Researcher: Which surface does this nanobody cover on its target, suppressor of RPS4-RLD 1-like isoform X1 from Hibiscus syriacus?

The target sequence is: MLQMLKEDPTNPGSLILRGTAYALQREPEAAIADFTKTIQSKPSAVEAWRRRGRAQATLRKFIETIEDLTAALGFEPDSADILHERDSFFNPSL

The starting nanobody is: DVQLQASGGGSVQAGGSLRLSCVASQNIIRVIFWGWYRQVPGSQRERVALIVKGFAEYAGSVEGRFTISRDNAKNSIYLQMNNLKPEDSAVYYCRAGEFKSYWGQGTQVTVSS

Predicted starting complex, target first:
Amino acid sequence: MLQMLKEDPTNPGSLILRGTAYALQREPEAAIADFTKTIQSKPSAVEAWRRRGRAQATLRKFIETIEDLTAALGFEPDSADILHERDSFFNPSL
Amino acid sequence: DVQLQASGGGSVQAGGSLRLSCVASQNIIRVIFWGWYRQVPGSQRERVALIVKGFAEYAGSVEGRFTISRDNAKNSIYLQMNNLKPEDSAVYYCRAGEFKSYWGQGTQVTVSS
């Protein structure tokens, strides 16, 4: 699975899976790259925005985290789950 | 706070066109999303068209008929609505998000069959 994705990683669902695997392997830069590709091909993929935000936070890029979660809220403006997730990253950004 | 002013609503026959405008009272330096939502009484607001970090996205029901655009020099976004249908009738709201989110006043769109 992961090896095939590295050779042909254009499907948004496959990129989210590979990006998640990279994040679990503590490779947040590679995870961010895969989530970014997902967003470029399917900007409405709310899960890609959320997961990229989390990966940014592991790199202590809290402004970028809040920006990604805010983008997700543009697509789901009344989501309590996304609002609560963003609140968990207020320190030190806000 | 930033204020958003939406305009351009009105009444039109089915098949017609309207152009909505939304002007911000000051520059939104780090705008993350800026776009249009609509609401029929008794329903939740639904996303119509949104610009998120440079990407334009549309609700399936309006794709191919509506076009969102942004003019940074005028601190504005627009929604060009073509081939309007009665089911497009709603109050249309402009919303922008930075770290805070701002709603504009609604503008009514009414499409007669």

Modeller: A mostly helical face. The target's W49, A71 and F75 form a hydrophobic patch, with E67 on one side and a loop carrying P43 and S44 on the other. The binder's I32, F33, L50 and V52 cover the middle, while its K53 pairs with E67 and its F55 and E57 meet the loop. Numbering is sequential along each chain, not by an antibody scheme. All structures and effects of sequence changes here are inferred from computed predictions, not measured.

Researcher: Does changing the binder's I to V at position 32, V to P at 52, F to Y at 55 and R to L at 95 sacrifice predicted binding strength?

Modeller: Yes, a great deal. The model cannot place this mutant reliably. Originally, I32 rests on the target's E67, T70 and A71, and V52 on its W49, A71 and F75. Shortening one and making the other proline may disturb that central packing, but no single change can be blamed.

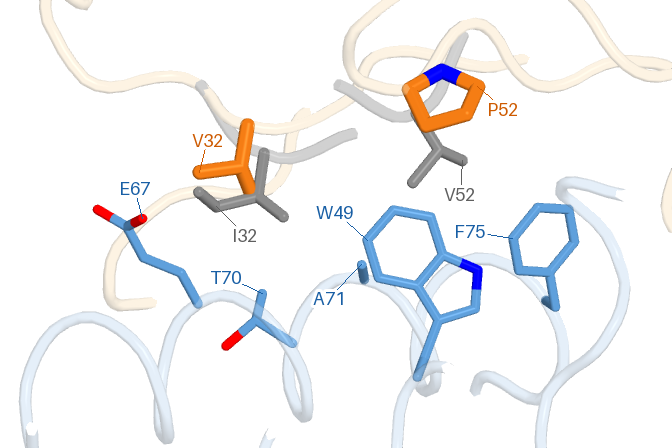
Changes I to V at 32 and V to P at 52, overlaid on the starting pose near target W49, E67, T70, A71 and F75, with old side chains gray, new ones orange and target residues blue. Only one of the repeated predictions is pictured each time, with dashes for its possible hydrogen bonds; the discussion ignores those that don't recur across predictions.

Researcher: Is the binder improved by G to V at position 97, in CDR3?

Modeller: It appears so, and greatly. Glycine only grazes the target's T70, and valine just brushes T70 and G74. Elsewhere, the binder's F33 trades T70 for F75, its E57 leaves F75 and hydrogen-bonds to S44, and its R30 loses a salt bridge to E67. Valine adds so little contact that I suspect it acts by restricting the loop's shape. This mutant becomes the baseline.

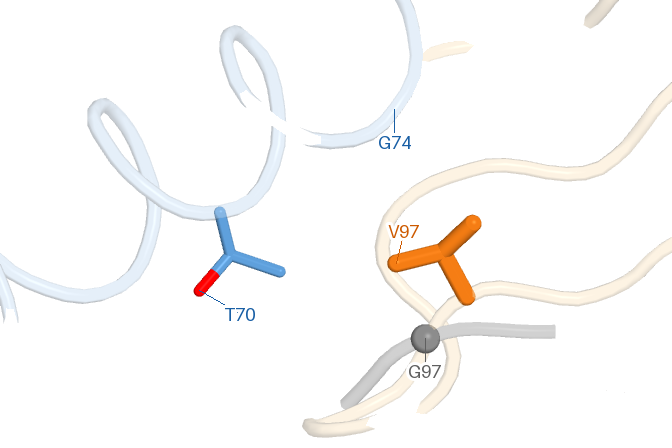
The change G to V at 97, with target T70 and G74.

Researcher: Do F to Q at position 55, A to L at 56, V to G at 97 and F to H at 99 make it a weaker binder?

Modeller: Yes, it is predicted to be weaker. F55 lies against the target's I39, Q40 and P43, whereas glutamine keeps only P43. L56 has no lasting contact, and H99 keeps the target's F90 but loses R86. Undoing the helpful valine plausibly contributes, though the other changes may too. The baseline stays.

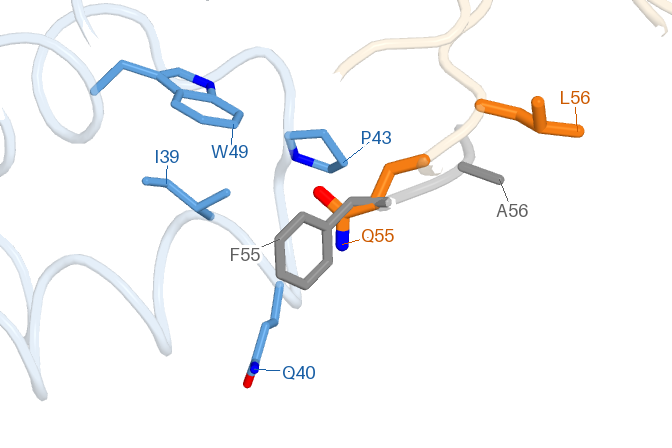
Changes F to Q at 55 and A to L at 56, with target I39, Q40, P43 and W49.

Researcher: Does R to W at position 95 lose or gain affinity relative to the baseline?

Modeller: It loses much of its predicted affinity, and no dependable pose emerges. In the baseline, this CDR3 arginine lies against the target's G74 and hydrogen-bonds to its backbone. A rigid indole probably cannot reproduce the reach and bonding of that flexible side chain, so R95 stays.

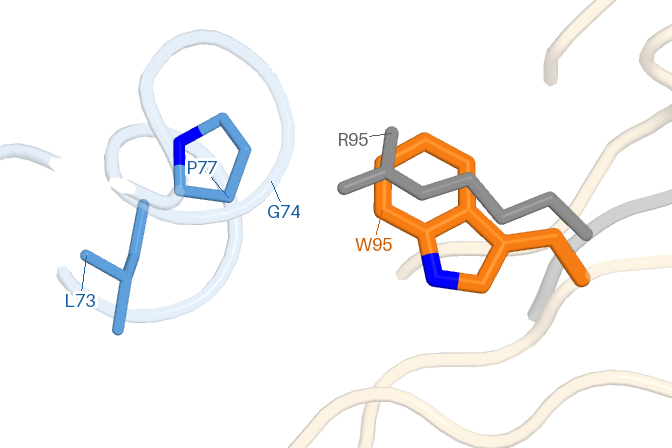
The change R to W at 95, with target L73, G74 and P77.

Researcher: Would the mutant with F to L at position 99 bind less well than the baseline?

Modeller: No, the prediction is about the same. Leucine gives up packing against the target's R86 but keeps F90 and the backbone hydrogen bond to R86. That bond needs no particular side chain, which may explain why the ring is dispensable. The baseline keeps F99.

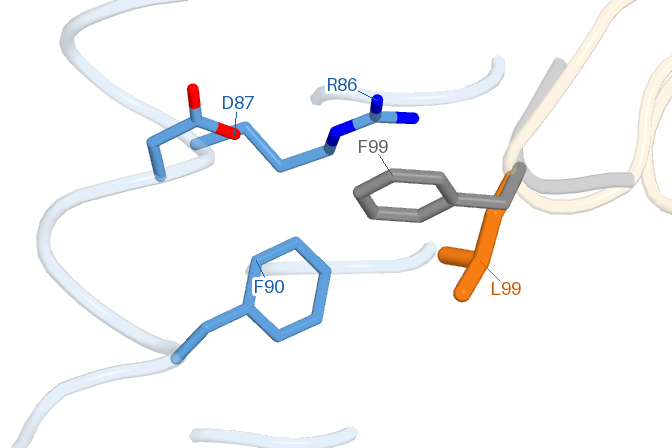
The change F to L at 99, with target R86, D87 and F90.

Researcher: Does F to Y at position 99 sacrifice binding strength?

Modeller: No, predicted strength is preserved. Tyrosine retains phenylalanine's contacts with the target's R86 and F90 and adds a hydrogen bond to its D87. That bond brings no evident benefit, perhaps because it merely replaces bonds to water. The change is not kept.

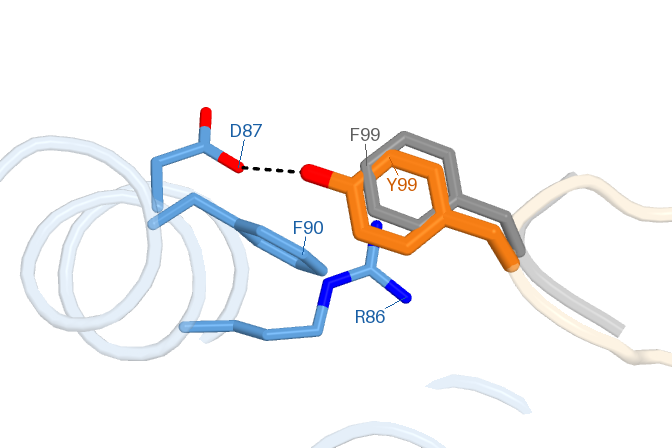
The change F to Y at 99, with target R86, D87 and F90.

Researcher: Is the binder improved by L to E at position 50, F to W at 55, R to V at 95 and F to I at 99?

Modeller: It appears not; predicted binding worsens sharply and the pose becomes uncertain. L50 normally sits on the target's F75, where a charge would be costly to bury, and valine cannot make R95's side-chain hydrogen bond. Both are plausible causes, but neither is separated from the other changes. None carries forward.

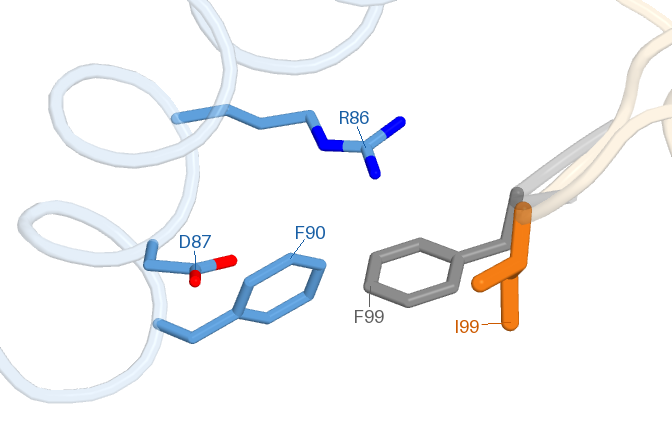
The change F to I at 99, overlaid on the baseline pose near target R86, D87 and F90.

Researcher: Does E to N at position 57, in CDR2, make it a weaker binder?

Modeller: Yes, far weaker in the prediction. Glutamate touches the target's P43 and S44 and hydrogen-bonds to the serine's side chain and backbone. Asparagine keeps only P43. It is both shorter and neutral, so this mutant alone cannot tell us which difference matters. The baseline stands.

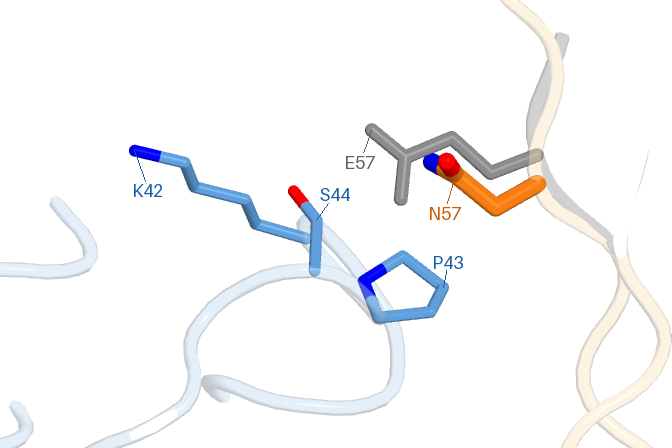
The change E to N at 57, with target K42, P43 and S44.

Researcher: Is affinity lost or gained with F to L at position 33, L to F at 50, F to N at 55 and V to P at 97?

Modeller: Predicted affinity falls steeply, with no trustworthy pose. The baseline's F33 and L50 both meet the target's F75, so exchanging their sizes may spoil the fit. The mutant also removes the ring at 55 and the valine at 97, leaving the cause unresolved. All are dropped.

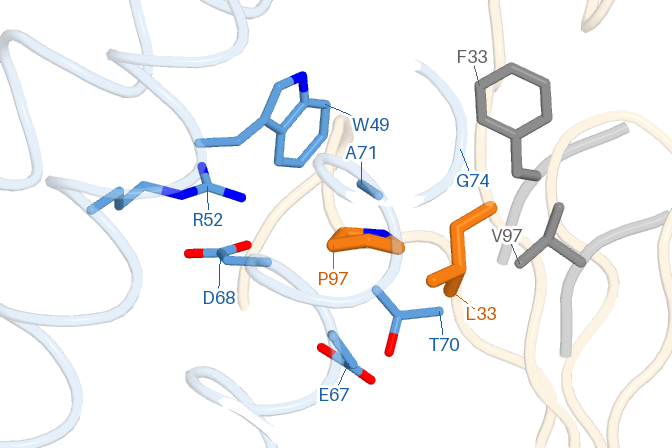
Changes F to L at 33 and V to P at 97, overlaid on the baseline pose near target W49, R52, E67, D68, T70, A71 and G74.

Researcher: Would K to A at position 53 bind less well than the baseline?

Modeller: Yes, much less well, the model predicts. This CDR2 lysine lies along the target's W49 and forms salt bridges with its E67 and D68. Alanine retains only the W49 contact. The acidic pair seems to outweigh any repulsion from the target's nearby R52, so the lysine stays.

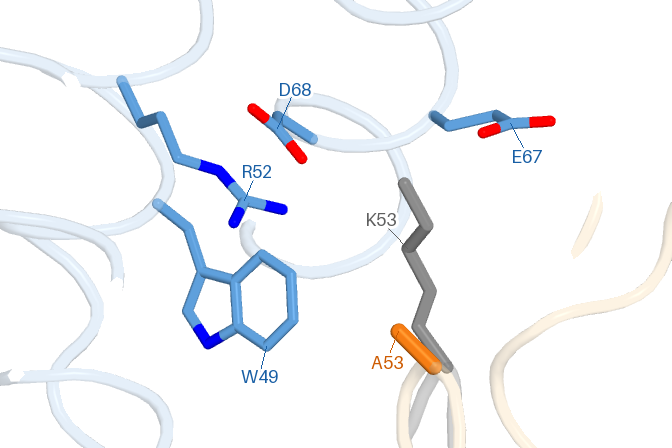
The change K to A at 53, with target W49, R52, E67 and D68.

Researcher: Does A to S at position 56 sacrifice binding strength?

Modeller: No, computed strength is essentially unchanged. Either residue only skims the target's P43, so the added hydroxyl presumably has little to engage. The baseline keeps alanine.

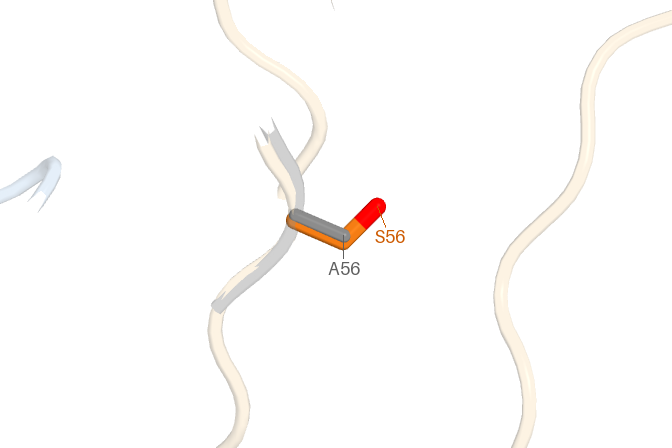
The change A to S at 56, with no target residue near enough to draw.

Researcher: Is the binder improved by E to Q at position 57?

Modeller: It appears not; predicted binding is far worse. Glutamine still touches the target's P43 and S44 and bonds to the serine's side chain, though no longer to its backbone. It is nearly glutamate's shape, so together with the asparagine result this points to the missing negative charge. It is not adopted.

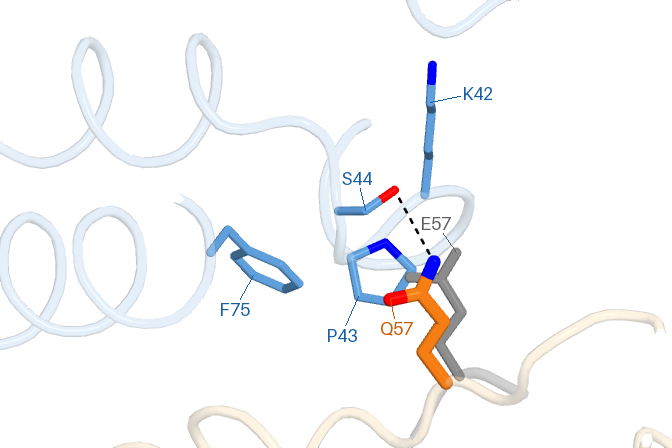
The change E to Q at 57, with target K42, P43, S44 and F75.

Researcher: Does E to D at position 57 make it a weaker binder?

Modeller: No, it is predicted to be stronger, and this becomes the baseline. Aspartate keeps only the target's P43 and loses the hydrogen bonds to S44, so contacts do not explain the gain. Asparagine has the same contact yet fares badly, which suggests that charge matters more than those bonds. The target's K42 is nearby, though no salt bridge is evident.

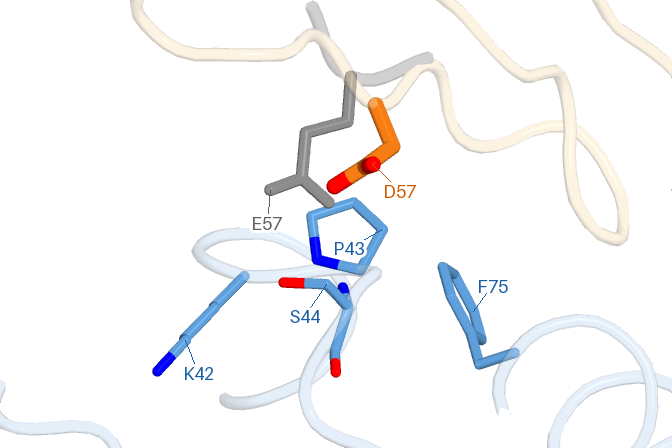
The change E to D at 57, with target K42, P43, S44 and F75.

Researcher: Does F to L at position 55 lose or gain affinity?

Modeller: Neither, according to the prediction. In this baseline, phenylalanine reaches the target's I39, Q40, P43 and W49, while leucine reaches only I39 and P43. Covering that nonpolar pair seems sufficient. F55 remains in the baseline.

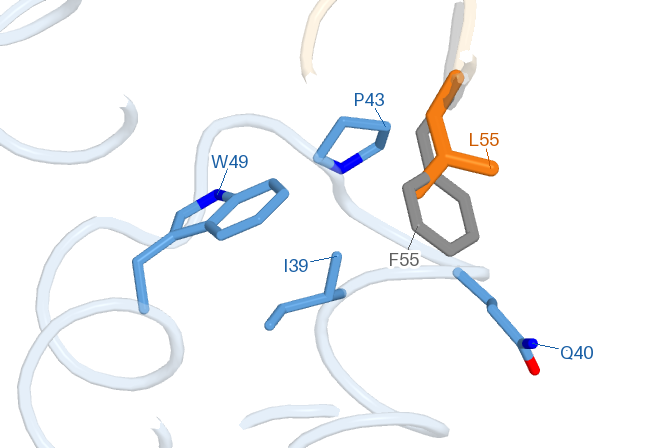
The change F to L at 55, with target I39, Q40, P43 and W49.

Researcher: Would E to N at position 98 bind less well than the baseline?

Modeller: Yes, it is expected to bind far less well. Both residues hardly reach the target's T70, but other contacts disappear: binder F33 with target F75, and the hydrogen bonds from binder R95 to G74 and from binder F99 to R86. I infer that glutamate helps position CDR3, through its charge or its length. E98 stays.

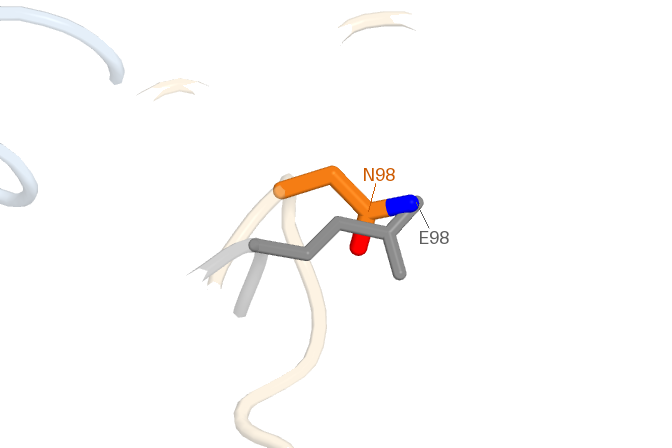
The change E to N at 98, with no target residue near enough to draw.

Researcher: Do I to L at position 29, F to L at 55, A to P at 56 and F to R at 99 sacrifice binding strength?

Modeller: No, predicted strength improves, and all are kept. Position 29 makes no lasting target contact either way. L55 again covers the target's I39 and P43, and P56, like alanine, only grazes P43. R99 keeps the backbone bond to the target's R86 but rests on F90 instead of R86. Proline might stiffen CDR2, and arginine can stack on an aromatic ring, but neither is isolated. Leucine at 55 makes no difference on its own.

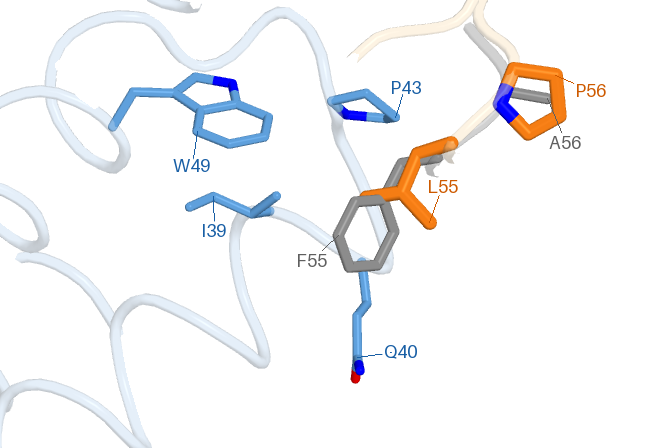
Changes F to L at 55 and A to P at 56, with target I39, Q40, P43 and W49.

Researcher: Which design is best overall?

Modeller: That last mutant, which has a confidently modelled interface and is predicted to bind far better than the start. It carries the new residues L29, L55, P56, D57, V97 and R99.

Its sequence is: DVQLQASGGGSVQAGGSLRLSCVASQNILRVIFWGWYRQVPGSQRERVALIVKGLPDYAGSVEGRFTISRDNAKNSIYLQMNNLKPEDSAVYYCRAVERKSYWGQGTQVTVSS

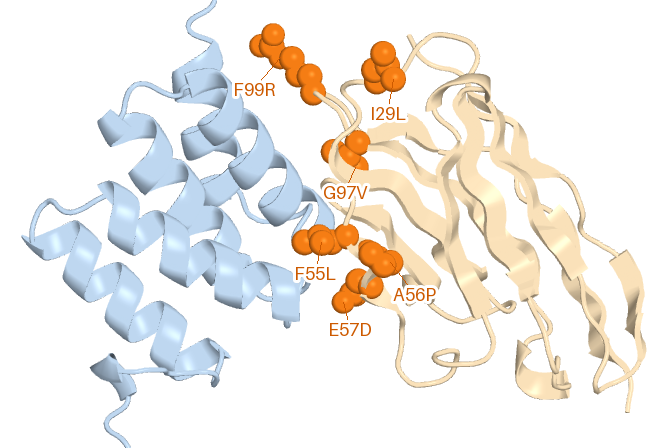
The whole final complex, with the target pale blue, the binder pale orange and side chains that differ from the start as orange spheres.

Researcher: What does this target want from a binder?

Modeller: The predictions favor hydrophobic cover over the target's W49, A71 and F75, supplied here by the binder's I32, F33, L50 and V52, although none of these is changed on its own. Around that center, they favor lysine at binder position 53 for the target's E67 and D68, an acid at 57, preferably aspartate, and arginine at 95 for the backbone of the target's G74. In CDR3, valine at 97 and glutamate at 98 matter more than their light contacts suggest.

There is more freedom at the binder's edges. Position 55 accepts phenylalanine or leucine, 56 tolerates alanine, serine or proline, and 99 accommodates aromatic, aliphatic or arginine side chains beside the target's F90. The predictions argue against neutralizing 53, 57 or 98, replacing R95 with a hydrophobic residue, or returning 97 to glycine.